The target was a glutaredoxin domain-containing protein, or one domain of it: MNRIKVYTKDMCQACKMAKRVLTEGGVSFDEVFVDVHNDTETVEMLRLAGFRSFPVVMLDEDFDTAISGFHPPRLKAFIETVKEEA

The starting binder was a nanobody: QVQLQESGGGLVQAGGSLRLSCAASGRVTGLSVSGWYRQAPGKEREFVATILSRGSTYYADSVKGRFTISRDNAKNTVYLQMNSLKPEDTAVYYCAAVQLDRSRISAGEPTYKLYWGQGTQVTVSS

Modelled complex:
């Protein structure tokens, strides 16, 4: 499993942009596609954690530093961390 | 294999206070997120408050400034202090928590599991 995990949904431009930043940054990630209409458990988990928008990007399963929405500076920080510790 | 048990619900007059507790037991290895939802009769379940493992908190707008979530890690217990209660706060309050599920090591699946309590009734009379 990769250190970066990206929760995505259908019809999500911010999700596409986040994945592009990670790919162009040269890091691998695992994608969890969330069917927001049918996967109520995953949606409720993310909502409980305080995430209001997709994508949700996690480094090392850490909810406290997870990124909700498209946030290039925080994504680049994750990329730097993964590359420096590789 | 985590059980969540709420307590502290009851009947209170508008303007009063209650403190809810949610104790986690079973195979508790570390709750990454704990929080509260509520459901009033005829309404959908709604988010109330959450606390993350390092102490960050989030609140629904309808309770912000009146409710405080806190945690005692030694007891695996999460609290909801509810002040300035209104009749609109009448609901069943459910504890929820998220813990790492090590059996979920597939790259395309969530790594965490969500657990729910059975609920405790809060009734605020006018």
């Amino acid at each position: 499993m990769n250190r970066i995990k990206v929760y995505t949904k259908d019809m999500c431009q911010a999700c596409k942009m986040a994945k592009r930043v990670l790919t162009e940054g040269g890091v691998s990630f695992d994608e969890v596609f969330v069917d927001v209409h049918n996967d109520t458990e995953t949606v409720e988990m993310l909502r409980l954690a305080g995430f209001r928008s997709f994508p949700v990007v996690m480094l090392d399963e850490d909810f406290d530093t997870a990124i909700s929405g498209f946030h290039p500076p925080r994504l680049k920080a994750f990329i730097e961390t993964v590359k420096e510790e590789a | 294999q985590v059980q969540l048990q709420e307590s502290g619900g009851g009947l209170v007059q508008a303007g009063g206070s209650l403190r809810l507790s949610c104790a986690a037991s079973g195979r508790v290895t570390g709750l990454s997120v704990s929080g509260w939802y509520r459901q009033a009769p005829g309404k959908e379940r709604e988010f109330v408050a959450t606390i993350l493992s390092r102490g960050s908190t989030y609140y629904a707008d309808s309770v912000k400034g009146r409710f405080t979530i806190s945690r005692d890690n030694a007891k695996n217990t999460v609290y909801l202090q509810m002040n300035s209660l209104k009749p609109e706060d009448t609901a069943v309050y459910y504890c929820a928590a998220v813990q790492l599920d090590r059996s979920r090591i597939s790259a395309g699946e969530p790594t965490y599991k969500l657990y729910w309590g059975q609920g405790t009734q809060v009734t605020v009379s006018s």

Residues are numbered sequentially along each chain, not by an antibody convention. Every structure and every verdict on binding was computed rather than measured.

The site centred on the target's helical residues M45, L48, A49 and F63, a hydrophobic patch bordered by the acids E41, E44, E61, D62 and D64. The nanobody covered it with all three CDR loops and part of its framework. Each mutant was made from the best design so far, the reference, and compared with it.

R54G+Y112D replaced a CDR2 arginine that paired with target D62 and a CDR3 tyrosine that lay against target M45, E61 and F63. Per the model, binding moved sharply downward. No reliable pose emerged. Losing a salt bridge and placing an acid near target E61 could both have contributed.

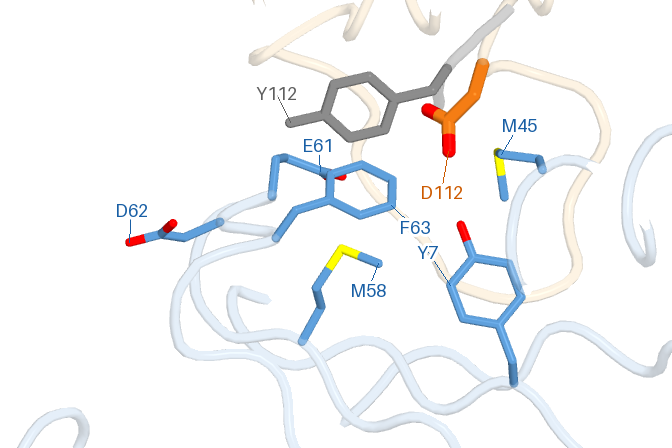
Y112D is overlaid on the earlier pose near target M45, E61 and F63, with the old side chain gray, the new one orange and target residues blue. Dashes in these pictures mark polar contacts in a single prediction; only those that persist from model to model count as bonds in the text.

L52D+P110Q changed a CDR2 leucine touching target A49 and D64 and a CDR3 proline touching target V32. In the prediction it looked like a far worse binder than the reference. Its placement was uncertain, so repulsion between the new aspartate and target D64 remained a conjecture.

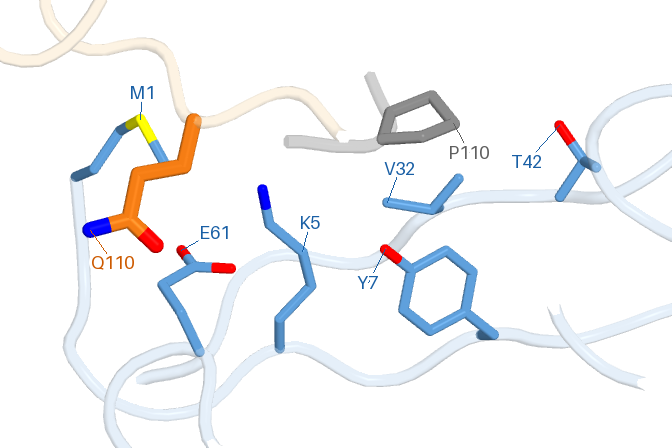
P110Q is overlaid on the earlier pose near target Y7, V32 and T42.

T111V+Y112F removed the hydroxyls from a CDR3 threonine, hydrogen-bonded to target E61, and the neighbouring tyrosine on the hydrophobic patch. Predicted binding increased, and this mutant became the reference. The valine made no lasting contact, while the phenylalanine kept the tyrosine's partners and added target M58. A less polar ring may have suited the patch, though neither mutation was tested alone.

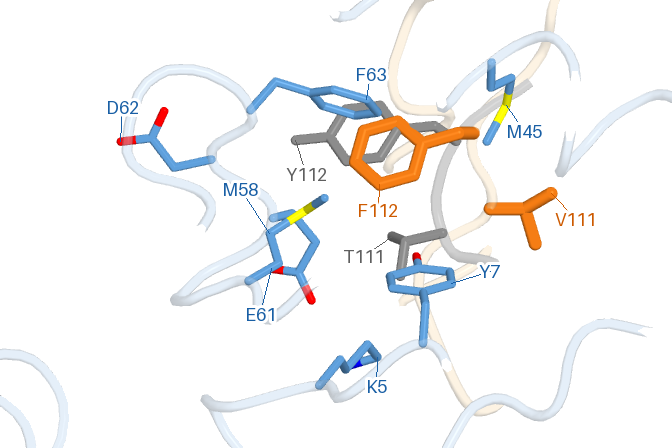
T111V+Y112F is shown with target M45, M58, E61 and F63.

L100V+L114W altered two CDR3 leucines, the first touching target E61, the second resting on target E41 and E44 with a backbone hydrogen bond to E41. Against the target, the modelled mutant performed far worse than the reference. With no dependable pose, contacts could not explain why, although tryptophan may have been too bulky.

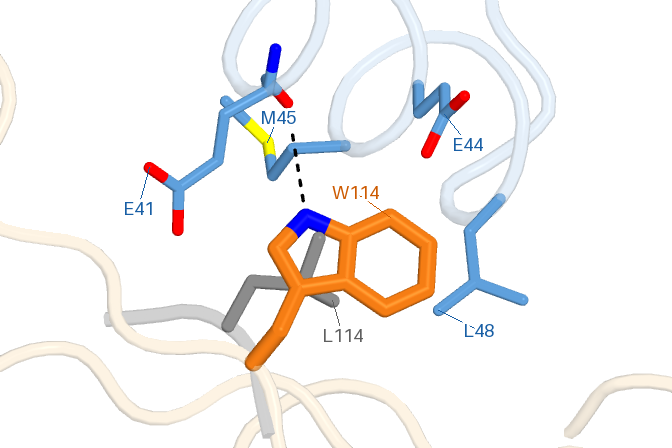
L114W is shown with target E41, E44, M45 and L48.

F112I put a branched aliphatic chain in place of the ring that met target M45, M58, E61 and F63. In silico, it lowered affinity greatly. Isoleucine held on to target M45 and F63 but lost M58 and E61. Hydrophobicity alone was apparently insufficient without the reach and flat face of the ring.

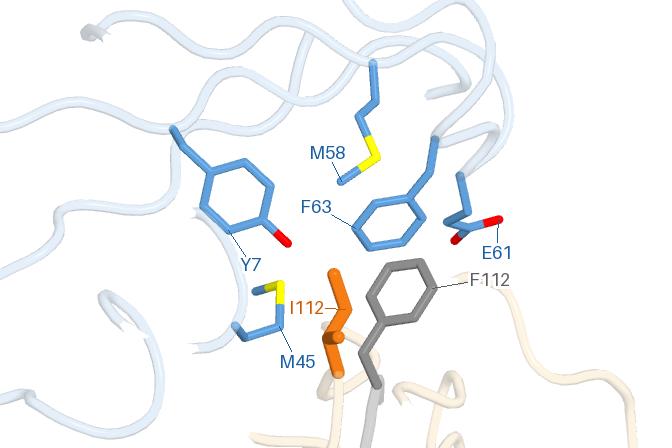
F112I is shown among target M45, M58, E61 and F63.

G108L+L114F enlarged a CDR3 glycine that grazed target M1 and the leucine on target E41 and E44. Relative to the reference, modelled binding fell steeply. The new leucine found no stable partner, while the phenylalanine reached target M45 and L48 but lacked the backbone bond to E41. The ring may have displaced the backbone, or the loop may have needed glycine's flexibility.

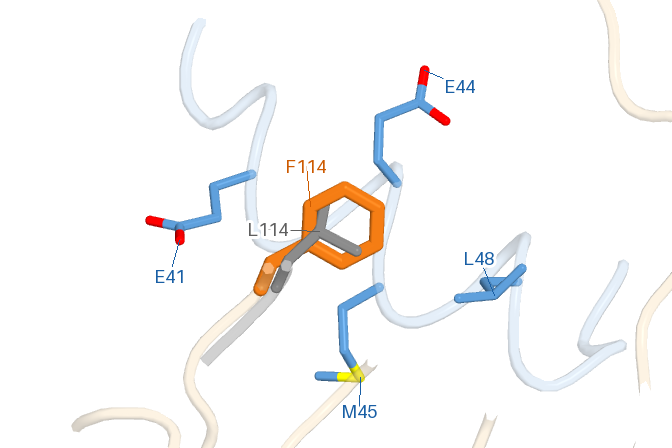
L114F is shown beside target E41, E44, M45 and L48.

G35Y+E109D changed a CDR1 glycine just within reach of target L48 and a CDR3 glutamate lying against target M1. The model made it look a much poorer binder and could not place it with confidence. Possibly a tyrosine had no room so near the centre of the interface.

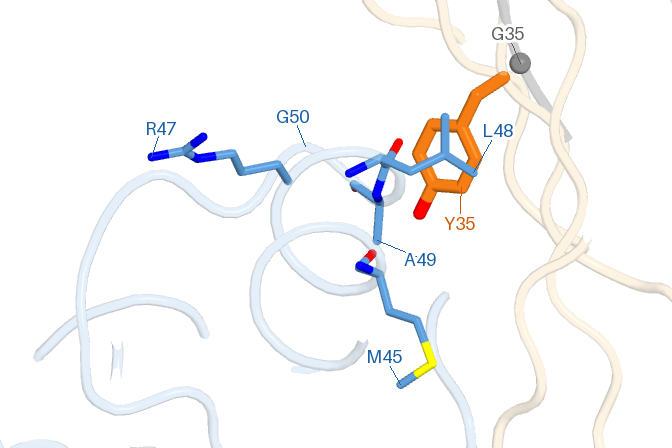
G35Y is overlaid on the earlier pose near target M45, L48 and A49.

L100R put a positive charge where the CDR3 leucine touched target E61. The computed change in binding was an increase, and the mutation was carried forward. Arginine preserved the packing and added a salt bridge to that glutamate, the likely source of the gain. Further along the loop, binder A107 gained a backbone hydrogen bond to target K5 and contact with target D30, and binder P110 settled against target V32.

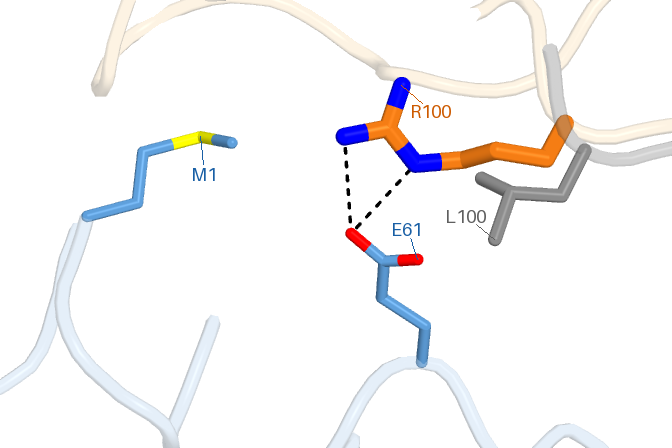
L100R is shown with target M1 and E61.

Y58E+A107G replaced a CDR2 tyrosine resting on target G50 and the alanine that now met target K5 and D30. It was predicted to perform far worse than the reference. The glutamate formed a salt bridge with target R52, but the glycine made no steady contact, and binder P110 and V111 lost packing. The new ion pair seemingly could not repay those losses.

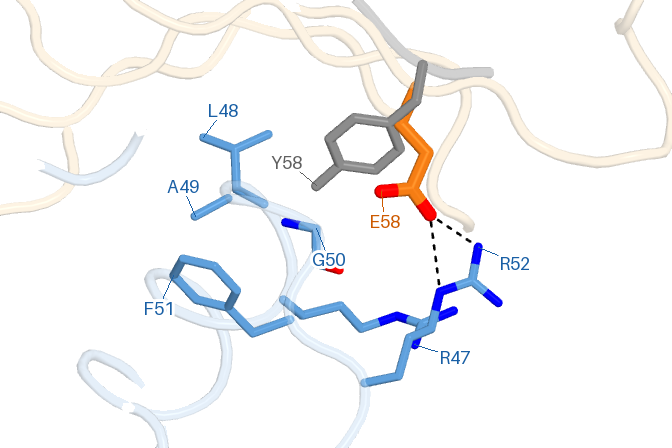
Y58E is shown near target A49, G50 and R52.

R54G+R100L+K113R removed the arginines paired with target D62 and E61 and exchanged a CDR3 lysine that brushed target E41. In silico, affinity was lower. Both salt bridges disappeared, as did the contacts of binder A107, and the new arginine scarcely reached target E41. Poorer pairing with the acidic border was the probable cause.

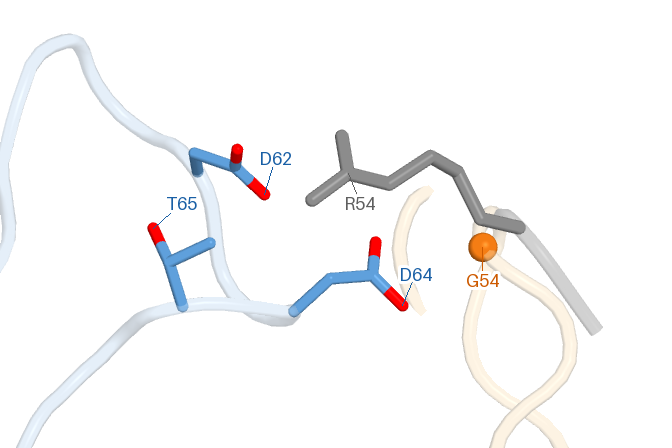
R54G is shown with target D62, D64 and T65.

S56T+S106R+K113R changed residues with only glancing contacts: a CDR2 serine near target D64, a CDR3 serine near target M1 and K5, and the lysine near target E41. Per the model, binding moved upward, making this the reference. The threonine hydrogen-bonded to target D64 through backbone and side chain, binder R113 formed a salt bridge with target E41, and binder R106 stayed peripheral. The new polar bonds plausibly helped, but no mutation could be credited alone, and K113R had made no such bridge in the preceding mutant.

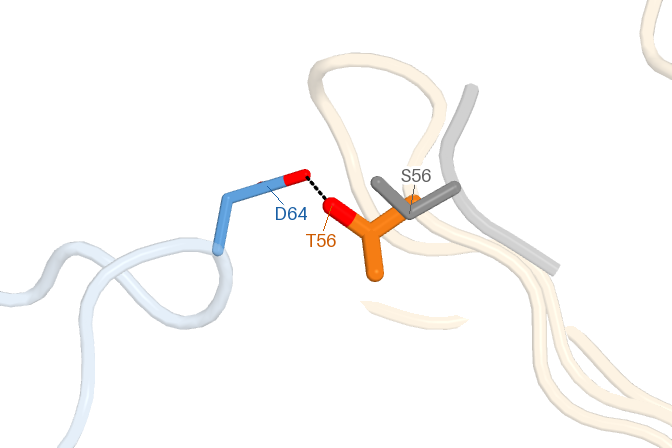
S56T is shown beside target D64.

R54W substituted an aromatic ring for the arginine that bridged to target D62 and lay along target D64. The result looked, by computation, like a far weaker binder. Tryptophan retained the packing and backbone bond to D64, but the salt bridge went, along with a hydrogen bond from binder S53. This suggested that bulk could not stand in for charge.

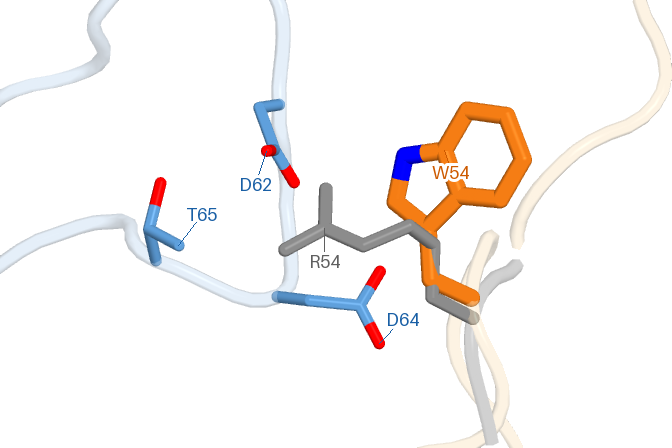
R54W is shown with target D62, D64 and T65.

L52F+S53G+P110L changed the leucine now touching target A49, F63 and D64, the CDR2 serine hydrogen-bonded to D64, and the proline on target V32. Predicted binding showed a large decrease. Phenylalanine kept the same partners, glycine lost the hydrogen bonds, and the new leucine met target Y7, T42 and M45 instead. The missing bonds or the loss of proline's rigidity may have outweighed the added packing.

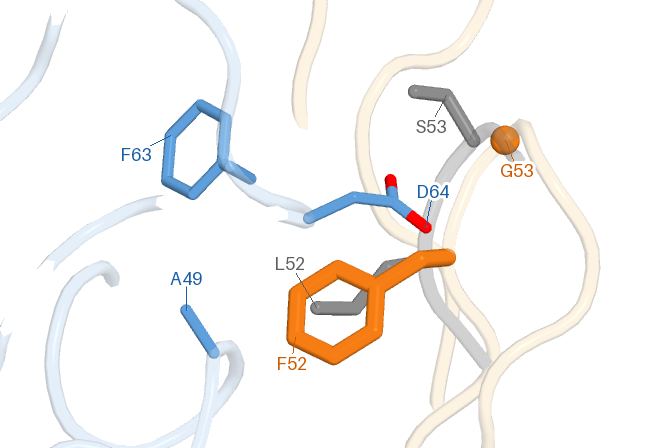
L52F+S53G is shown with target A49, F63 and D64.

V98I slightly enlarged a CDR3 valine seated on target M45. Against the target, it performed worse than the reference in the model. Isoleucine additionally reached target L48 and F63, yet binder T56 lost its backbone bond to target D64. Extra volume at the centre may have nudged CDR2 out of position.

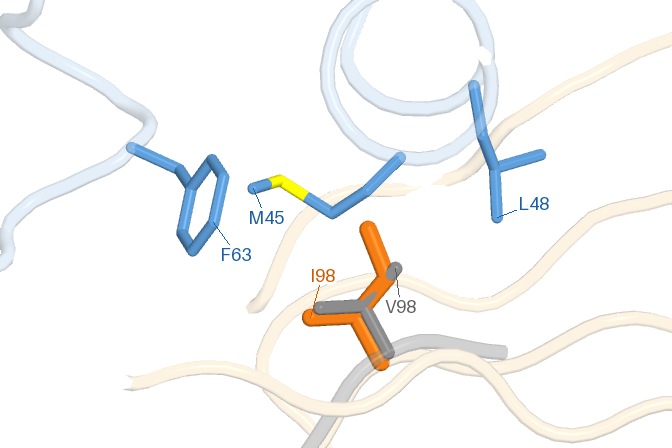
V98I is shown against target M45, L48 and F63.

R54T+R100N+P110G replaced the arginines bridging to target D62 and E61, together with the proline against target V32. Computed affinity dropped greatly. Threonine hydrogen-bonded to target D64, but both salt bridges were gone, and the asparagine and glycine only skimmed the surface. Neutral polar groups seemed poor substitutes for the charges, and glycine may also have loosened CDR3.

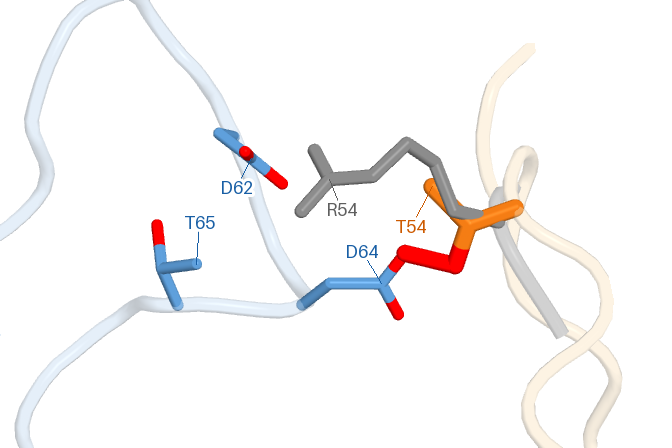
R54T is shown with target D62, D64 and T65.

L114R introduced a positive charge at the leucine lying on target E41 and E44. Modelled binding moved far downward, and no trustworthy pose was found, despite the nearby acids. Since the mutants carrying tryptophan or phenylalanine here had also fared badly, leucine's size and shape may have mattered more than charge pairing.

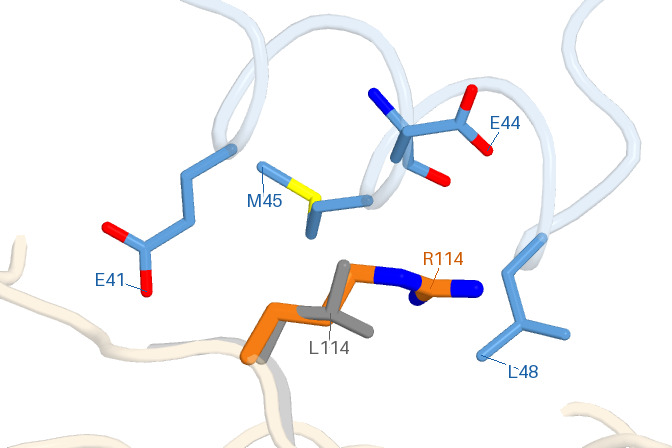
L114R is overlaid on the earlier pose near target E41, E44, M45 and L48.

L52I+F112W+R113P altered the leucine on target A49, F63 and D64, the ring reaching target M58, and the arginine paired with target E41. It looked like a far worse binder in the prediction. Isoleucine lost target A49, tryptophan lost target M58 and proline lost the salt bridge, while binder S53 and T56 gave up backbone bonds to target D64. Any of these could have contributed.

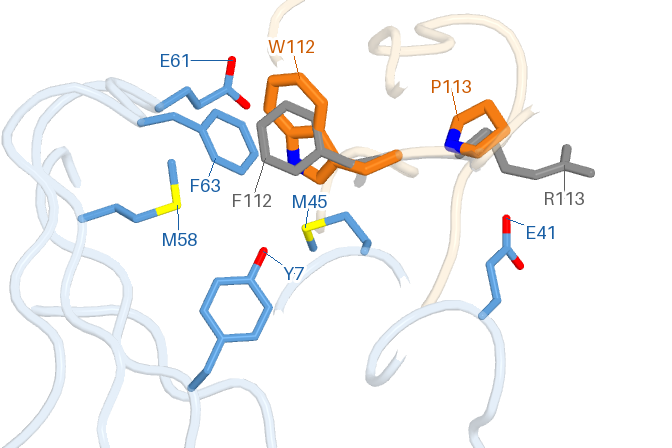
F112W+R113P is shown with target E41, M45, M58, E61 and F63.

The best design, predicted to bind far better than the start, carried S56T+L100R+S106R+T111V+Y112F+K113R: QVQLQESGGGLVQAGGSLRLSCAASGRVTGLSVSGWYRQAPGKEREFVATILSRGTTYYADSVKGRFTISRDNAKNTVYLQMNSLKPEDTAVYYCAAVQRDRSRIRAGEPVFRLYWGQGTQVTVSS

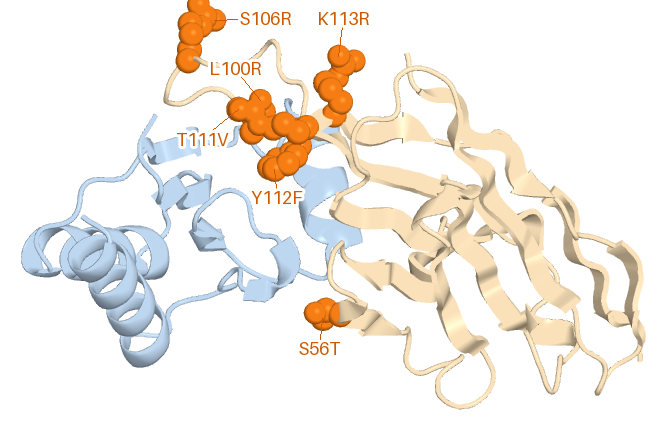
The whole final complex is shown with the target pale blue, the binder pale orange and the side chains that differ from the start as orange spheres.

For this target, the predictions favoured a closely fitted hydrophobic centre. Binder V33, Y37 and A96 covered target L48 in the final design, and the preferred side chains nearby were phenylalanine at 112, valine at 98 and, less certainly, leucine at 52. At the acidic border they favoured binder arginines at 54, 100 and 113, facing target D62, E61 and E41 respectively, with small hydroxyl-bearing residues at 53 and 56 for target D64. Single mutations supported the choices at 54, 98, 100 and 112, as well as leucine at 114; the others rested on combined changes.

The predictions disfavoured removing those salt bridges, exchanging the phenyl ring for a smaller aliphatic chain, or enlarging binder positions 98 and 114. Mutants that introduced acids at 52, 58 or 112 also fared badly, though always alongside another change. Added contacts tended not to help when existing hydrogen bonds were lost with them.